Nanobody substitutions against a PRC-barrel protein

The target is the PRC-barrel domain-containing protein from Actinoplanes solisilvae.

Target sequence: MRLTEIDGRRVMAAGTAVTVGRVAGVVIDPRQGIVVALRVKGAPSGDTLRWADVSGIGADAVMVASPDAVGEAVDRTAEILGTKHEFVGKRLLTDTGSDLGLVIDVAFDEQDGAVTALHTEDGRIGDADLIGCGSYGVVVRRHA

Starting nanobody, with both chains numbered sequentially: EVQLVESGGGLVQAGGSLRLSCVASGITIGSSTLAWYRQPPGNERDWVATISKRGTYYADSVKGRFTVSRDNAKNTLYLQMNSLEPEDTATYYCWDYASDIWGQGTLVTVSS

Modelled complex:
Amino acid sequence: MRLTEIDGRRVMAAGTAVTVGRVAGVVIDPRQGIVVALRVKGAPSGDTLRWADVSGIGADAVMVASPDAVGEAVDRTAEILGTKHEFVGKRLLTDTGSDLGLVIDVAFDEQDGAVTALHTEDGRIGDADLIGCGSYGVVVRRHA
Amino acid sequence: EVQLVESGGGLVQAGGSLRLSCVASGITIGSSTLAWYRQPPGNERDWVATISKRGTYYADSVKGRFTVSRDNAKNTLYLQMNSLEPEDTATYYCWDYASDIWGQGTLVTVSS
Repeated sequence: MRLTEIDGRRVMAAGTAVTVGRVAGVVIDPRQGIVVALRVKGAPSGDTLRWADVSGIGADAVMVASPDAVGEAVDRTAEILGTKHEFVGKRLLTDTGSDLGLVIDVAFDEQDGAVTALHTEDGRIGDADLIGCGSYGVVVRRHA
Repeated sequence: EVQLVESGGGLVQAGGSLRLSCVASGITIGSSTLAWYRQPPGNERDWVATISKRGTYYADSVKGRFTVSRDNAKNTLYLQMNSLEPEDTATYYCWDYASDIWGQGTLVTVSS
């Protein structure tokens, strides 16, 4: 799954069959290399959906058990949101100082949340571990 | 139903080693993202280490001293803790990413 594939997707509550909002972004923990939450717009209950509260991801919707699953960011998610956490639009750097291009997308495993690849304007980088994300760039360590 | 049970905590002298275990049921360790967290006395729960299909990740405070691993045959997550310091004193929890389930914790006390 890529960030650009899930962005704008409806968030729907299975129990009430109503649209709660739309995906407005993905929150990645760069220290753990995992997706921790989705940002949601248009929901009255908040702007954040924890990954653990996603009950299903289909082509047309992200499913939750109830609208209450969308709330305020807390704990590690709130901490990340207080930083320069966005990946798209930043330079991709190795931990040795090489610039691999501009990040245009991020791929992740939808079952375990693991970040699996970074997409740049020059191609897909899937053989690297995520190390960090700051104001200038996203830093990876390439597999030898 | 996901269950996680930690063990292996205890009292150890500074510079010593311990290995913690987390036995899982209701999930398959080899295909899961799992983590160790710790809660020092009177403090918040802090991230320690994560293992996923992609690899292993460590907090800076434990890098080089701690190793996370798993035994798929025993469905068990491990934390090998070497060169223990008094600041490593905490209750250690194992956590399953997909279910957001925590174990009960195991206490590690490092004496000077």

Every structure and outcome here comes from computer prediction, and none has been measured in an experiment.

What does Y97H do in the nanobody's CDR3? Predicted affinity is much higher, and this becomes the best design so far. Tyr97 lies against the target's Ile34, Val35, Trp51, Asp112 and Gly113 and hydrogen bonds to the Val35 backbone. Histidine keeps that bond and the contacts with Ile34 and Trp51 but gives up the rest, while the binder's Thr33 shifts its hydrogen bond from the backbone of Asp112 to the side chain. The smaller ring may fit this largely nonpolar patch more comfortably.

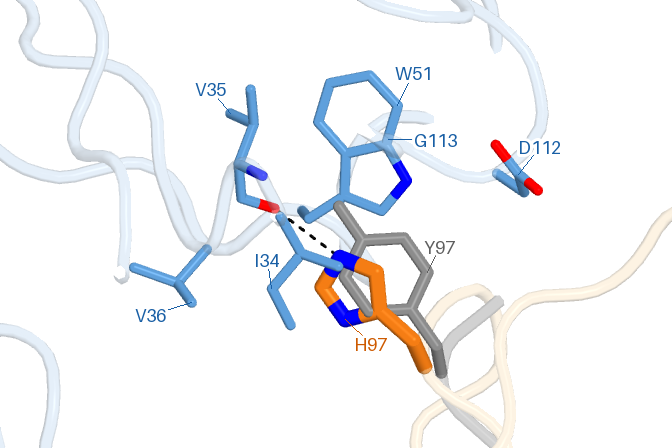
Y97H is shown with the old side chain in gray, the new one in orange and target residues, including Ile34, Val35 and Trp51, in blue. In every panel, a dashed line is a polar contact in that particular model; a bond that most other predictions lack is treated as absent in the text.

How does the design fare with S32R in CDR1 and Y57W in CDR2? The pair is predicted to impair binding severely and is dropped. Ser32 only grazes the target's Asp112, whereas Tyr57 rests on its Arg31, Gln32, Gly33 and Asp129. The variant cannot be placed reliably on the target. Both replacements are bulkier, so crowding is plausible, but either could be responsible.

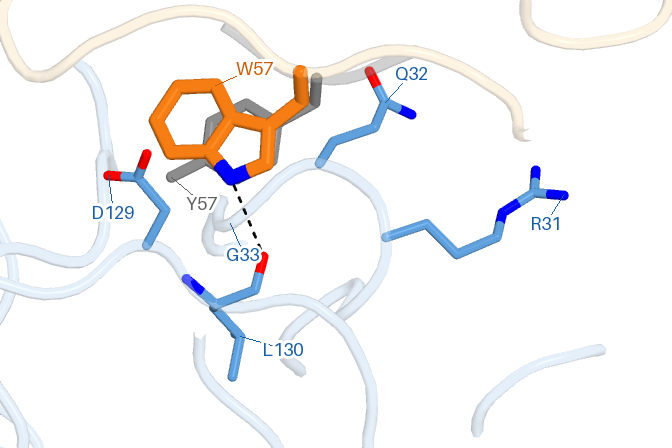
Y57W is shown near the target's Arg31, Gln32, Gly33 and Asp129.

What about A35S in CDR1 together with S52M in CDR2? Predicted affinity falls sharply, so neither is kept. Ala35 sits at the edge of the target's Gln32, and Ser52 just reaches its Ala114. No dependable model of the complex emerges. These small residues may occupy spaces too tight for an added hydroxyl or a long methionine, though their effects cannot be separated.

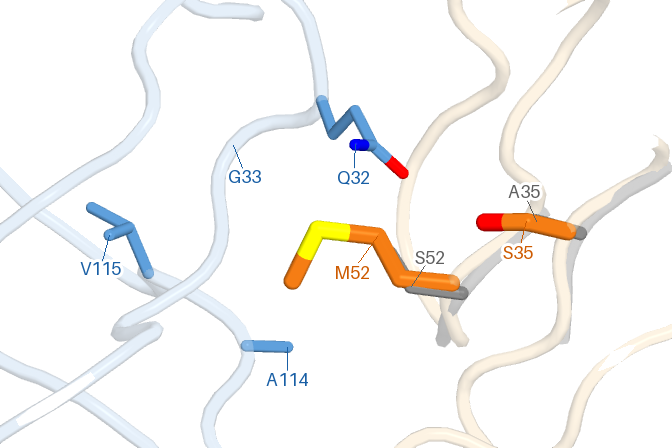
S52M and A35S are laid onto the earlier design's pose, near the target's Gln32 and Ala114.

Does S31L in CDR1 make a difference? Predicted affinity is about the same, and Ser31 stays for now. Serine and leucine alike only brush the target's Asp112, so the larger nonpolar side chain finds little to cover. The binder's Arg54 loses a hydrogen bond to the backbone of target Thr116, at no evident cost.

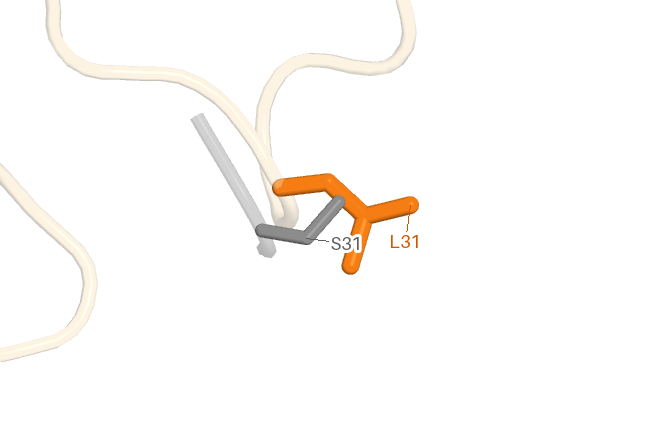
S31L is shown with no target residue close enough to be drawn.

What happens when T33N in CDR1 is combined with K53H in CDR2? The design has far lower predicted affinity and is set aside. Thr33 touches and hydrogen bonds to the target's Asp112, while asparagine bonds to that residue's backbone and leans on Ile34. Lys53 forms a salt bridge with target Asp109, which histidine exchanges for a hydrogen bond to Asp112. The binder's Tyr57 also slips off target Arg31 and Gly33. Removing a positive charge beside an acidic loop could hurt, but neither substitution is tested alone.

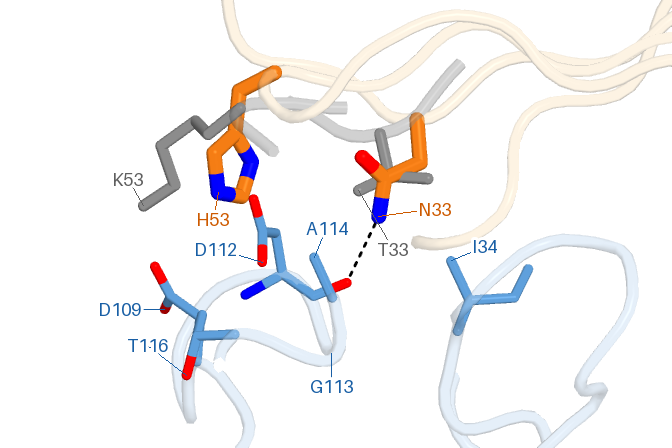
T33N and K53H are shown with the target's Ile34, Asp109 and Asp112.

How does Y57E in CDR2 affect the design? It is predicted to impair binding, and tyrosine is retained. The tyrosine ring spreads across the target's Arg31, Gln32, Gly33 and Asp129. Glutamate holds on only to Gln32 and brings a negative charge close to Asp129. Lost surface contact and repulsion probably outweigh the new contacts that the binder's Thr33 and Lys53 make with target Asp112.

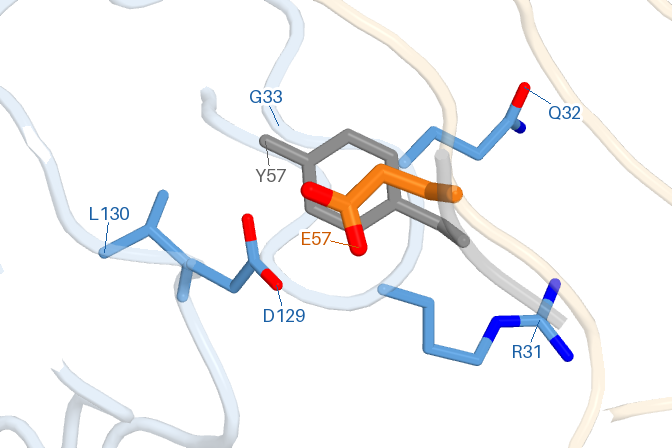
Y57E is shown beside the target's Arg31, Gln32, Gly33 and Asp129.

What comes of T33D in CDR1 with S99T in CDR3? Predicted affinity is much lower, and both are discarded. Beforehand, Thr33 hydrogen bonds to the target's Asp112 and Ser99 lightly touches its Ala52; afterward, the nanobody's placement is uncertain. An aspartate facing Asp112 would be expected to repel it, although the added bulk at position 99 may also contribute.

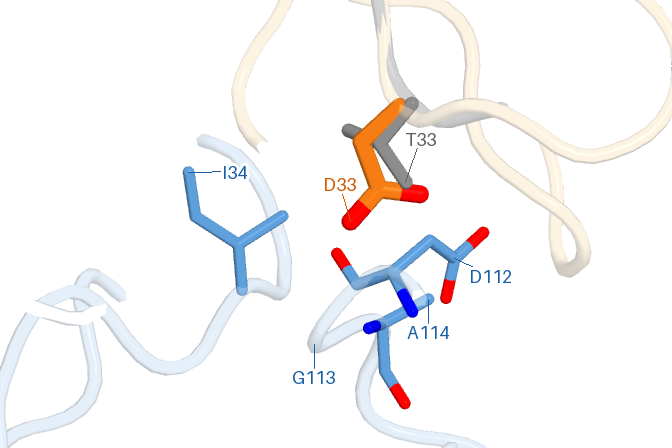
T33D is laid onto the earlier design's pose, near the target's Ile34, Asp112 and Ala114.

What is the effect of D100G in CDR3? This substitution is predicted to impair binding greatly, so Asp100 remains. The aspartate forms a salt bridge with the target's Arg50, and with glycine there is no trustworthy bound arrangement. Glycine removes the charge and makes the backbone more flexible, which suggests that Asp100 helps anchor the loop.

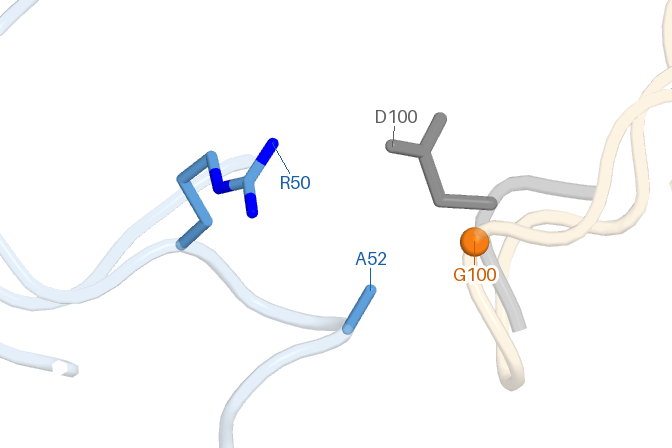
D100G is shown with the target's Arg50 and Ala52.

How do S31V and T33I work together in CDR1? They leave predicted affinity essentially unchanged and are not adopted. Val31 has no lasting contact where serine grazed the target's Asp112. Ile33 gives up threonine's hydrogen bond to Asp112 but nestles against that residue, Ile34 and Ala114. Elsewhere, the binder's His97 gains a bond to the Asp112 backbone, Lys53 loses its salt bridge to target Asp109, and Tyr57 loses some contact. Gains and losses may roughly cancel.

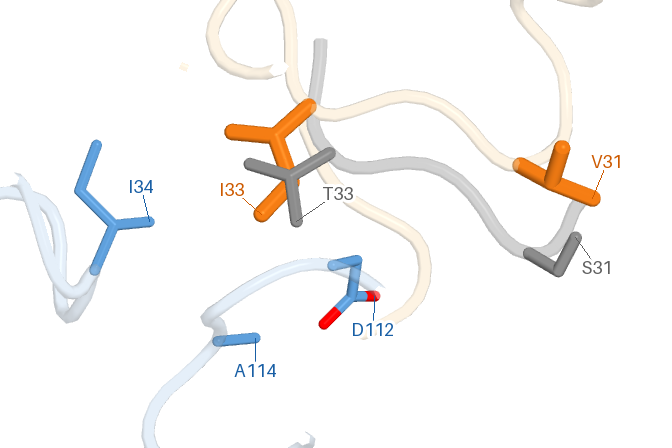
T33I and S31V are shown with the target's Ile34, Asp112 and Ala114.

What follows from A35T in CDR1 and A98G in CDR3? Predicted affinity drops a long way, and the best design so far stands. Thr35 hydrogen bonds to the target's Gln32, which alanine hardly reaches, but the binder's framework Tyr37 loses its own bond to Gln32. Gly98 keeps alanine's faint contacts with target Trp51 and Ala52 but not Gln111, and the binder's Thr33 shifts its hold on Asp112 to the backbone. The new bond may simply displace an existing one, or glycine may loosen CDR3.

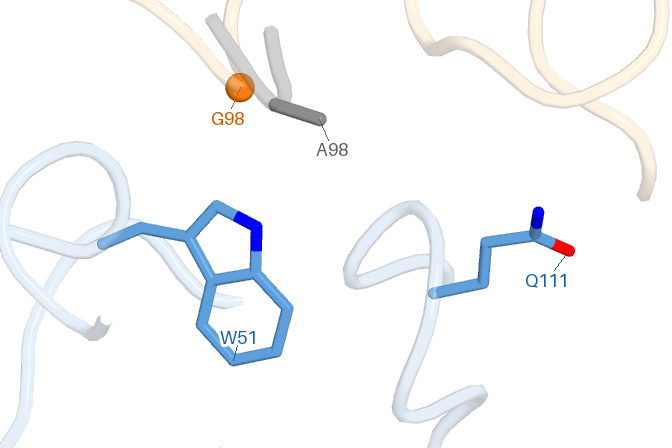
A98G is shown near the target's Trp51 and Gln111.

What does G55K change in CDR2? It is predicted to improve binding and joins Y97H in the best design so far. Gly55 makes only slight contact with the target's Asp129. Lysine reaches the backbone of target Ala128 with a hydrogen bond, and the binder's Tyr57 gains one to the backbone of Leu130, although Arg54 lets go of target Thr116. A long, positive side chain plausibly suits this stretch of accessible backbone next to an aspartate.

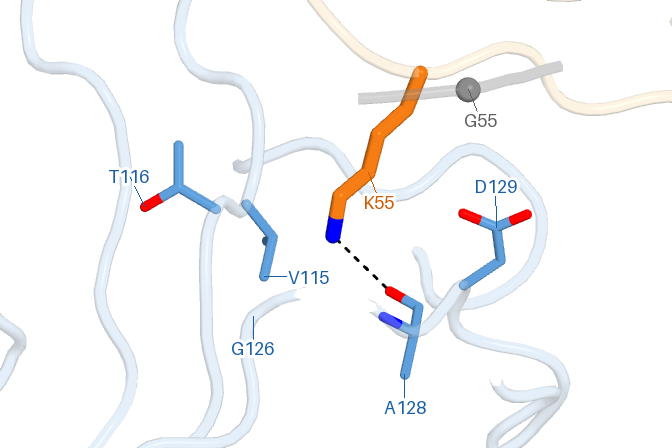
G55K is shown with the target's Thr116, Ala128 and Asp129.

How does the design respond to A35Y in CDR1? Predicted affinity is far lower, so alanine stays. Ala35 scarcely meets the target's Gln32, and the tyrosine variant yields no convincing complex. Serine and threonine also appear here in designs that fare badly, albeit with other substitutions. Together these results suggest little room beside Gln32 for anything larger than alanine.

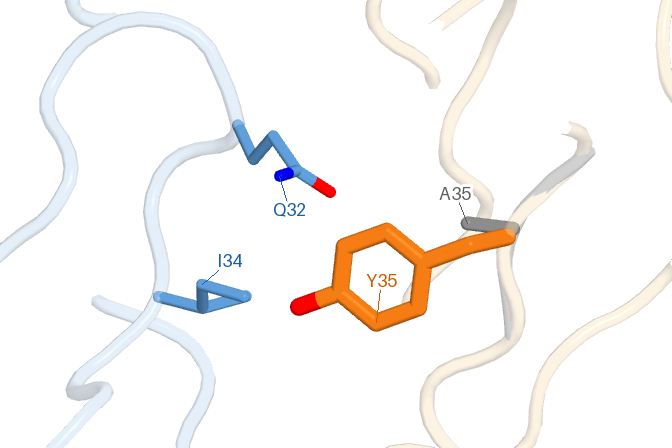
A35Y is laid onto the earlier design's pose, near the target's Gln32 and Ile34.

And T33M in CDR1? Methionine is predicted to impair binding heavily and is not kept. Thr33 sits against the target's Asp112 and hydrogen bonds to it, while the variant has no well-defined position on the target. Losing the hydroxyl is unlikely to be the whole reason, since isoleucine is tolerated alongside S31V. Methionine's longer reach may be the difficulty.

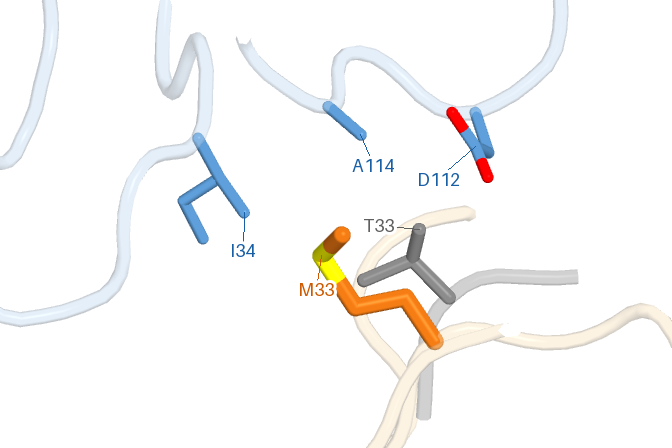
T33M is shown with the target's Ile34, Asp112 and Ala114.

What happens with S31L and T33S together in CDR1? Predicted affinity is higher, and both are carried forward with Y97H and G55K. Leu31 rests against the target's Gln111, whereas Ser31 only skimmed Asp112. Ser33 stays against Asp112 but bonds to its backbone instead of its side chain. The binder's Lys53 gains a hydrogen bond to Gln111, along with a backbone hydrogen bond and close contact to Asp112. The smaller serine may let these loops settle closer. S31L alone changed little before G55K was present, but T33S is never tested alone, so the gain belongs to the pair.

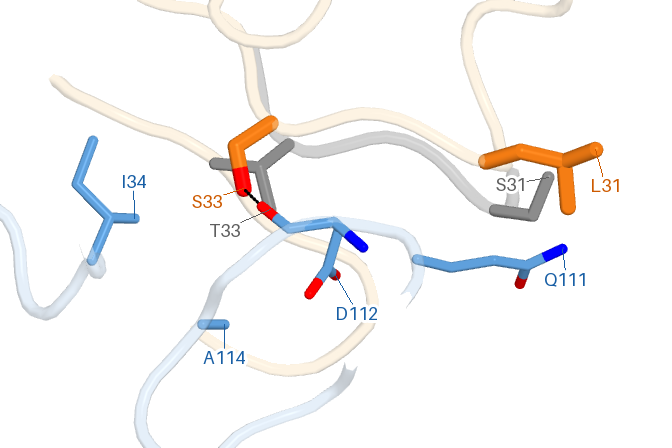
T33S and S31L are shown with the target's Ile34, Gln111, Asp112 and Ala114.

What does S32P do between those CDR1 positions? It lowers predicted affinity steeply, and serine is kept. Either residue makes only glancing contact with the target's Asp112, but the neighbors change: the binder's Ser33 loses its bond to the Asp112 backbone, and Lys53 loses its hydrogen bonds to Gln111 and Asp112. Lys55 gains contact with target Asp129, evidently too little to compensate. Proline's rigid backbone probably distorts the loop.

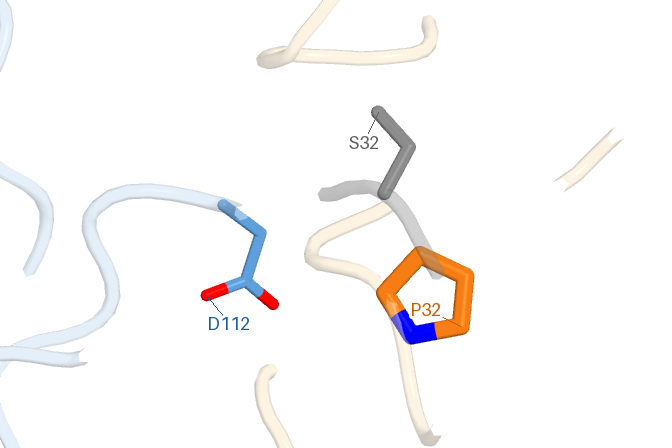
S32P is shown next to the target's Asp112.

How does T50Y in CDR2 turn out? A large loss of affinity is predicted, leaving Thr50 in place. Threonine both touches and hydrogen bonds to the target's Gln32, and with tyrosine the complex cannot be modelled with confidence. The binder's Tyr37, Trp47 and Tyr57 already surround Gln32, so another aromatic ring probably overfills the space.

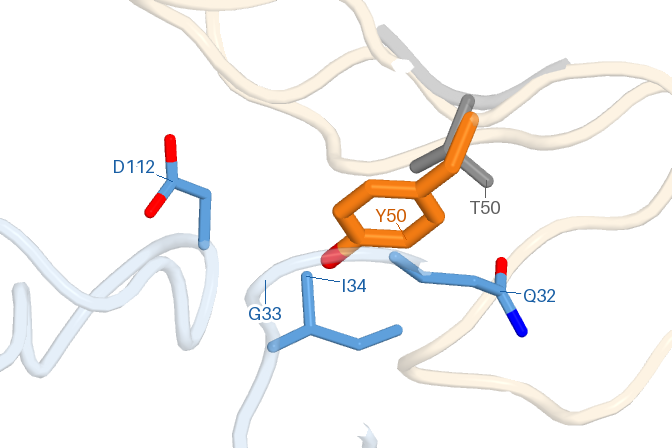
T50Y is laid onto the earlier design's pose, near the target's Gln32, Gly33 and Ile34.

Does L31M in CDR1 alter the result? Predicted affinity holds about level, and Leu31 is retained. Leucine lies against the target's Gln111, while methionine only grazes Gln111 and Asp112. That this looser contact costs so little suggests a tolerant position at the rim of the interface.

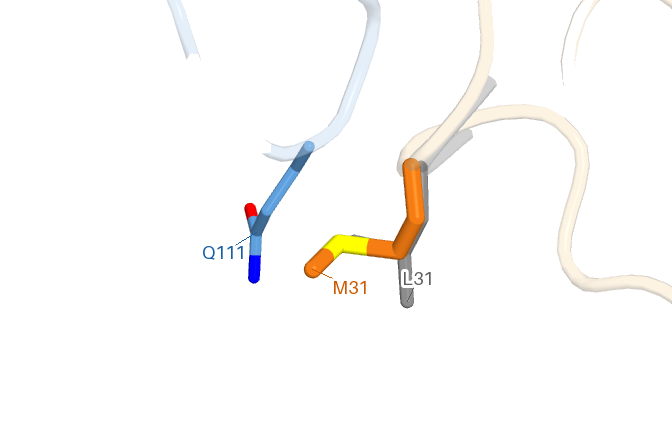
L31M is shown beside the target's Gln111.

Which design is best overall? It carries S31L, T33S, G55K and Y97H, with a confidently modelled interface and much higher predicted affinity than the starting nanobody.

Final sequence: EVQLVESGGGLVQAGGSLRLSCVASGITIGLSSLAWYRQPPGNERDWVATISKRKTYYADSVKGRFTVSRDNAKNTLYLQMNSLEPEDTATYYCWDHASDIWGQGTLVTVSS

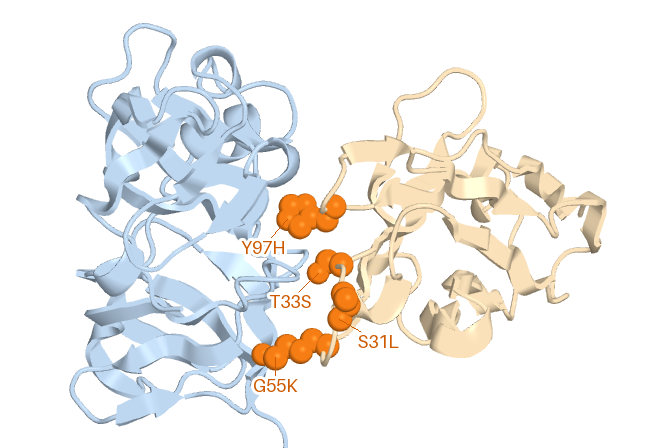
The whole final complex is shown with the target in pale blue, the binder in pale orange and the side chains that differ from the start as orange spheres.

What, then, does this target want from a binder? The predictions favor a close, polar fit around the target's Gln32, which takes hydrogen bonds from the binder's Tyr37, Trp47 and Thr50, with a small Ala35 alongside. At the target's Ile34, Val36 and Trp51, they prefer histidine to tyrosine at binder position 97, bonded to the Val35 backbone. Binder position 57 suits a tyrosine spanning the target's Arg31 to Gly33 and reaching Asp129 and Leu130.

They also favor matched charges. In the final model, the binder's Lys53 pairs with target Asp109, Lys55 with Asp129, and Asp100 with Arg50. Against the target's Asp112, binder position 33 does best as serine, paired with Leu31, though position 31 itself accepts several side chains.

The predictions argue against aromatic bulk at binder positions 35 and 50, methionine at 33, proline at 32, glycine at 100 and glutamate at 57 beside the target's Asp129. Aspartate at 33 and histidine at 53 are also suspect, although each is seen only with another substitution.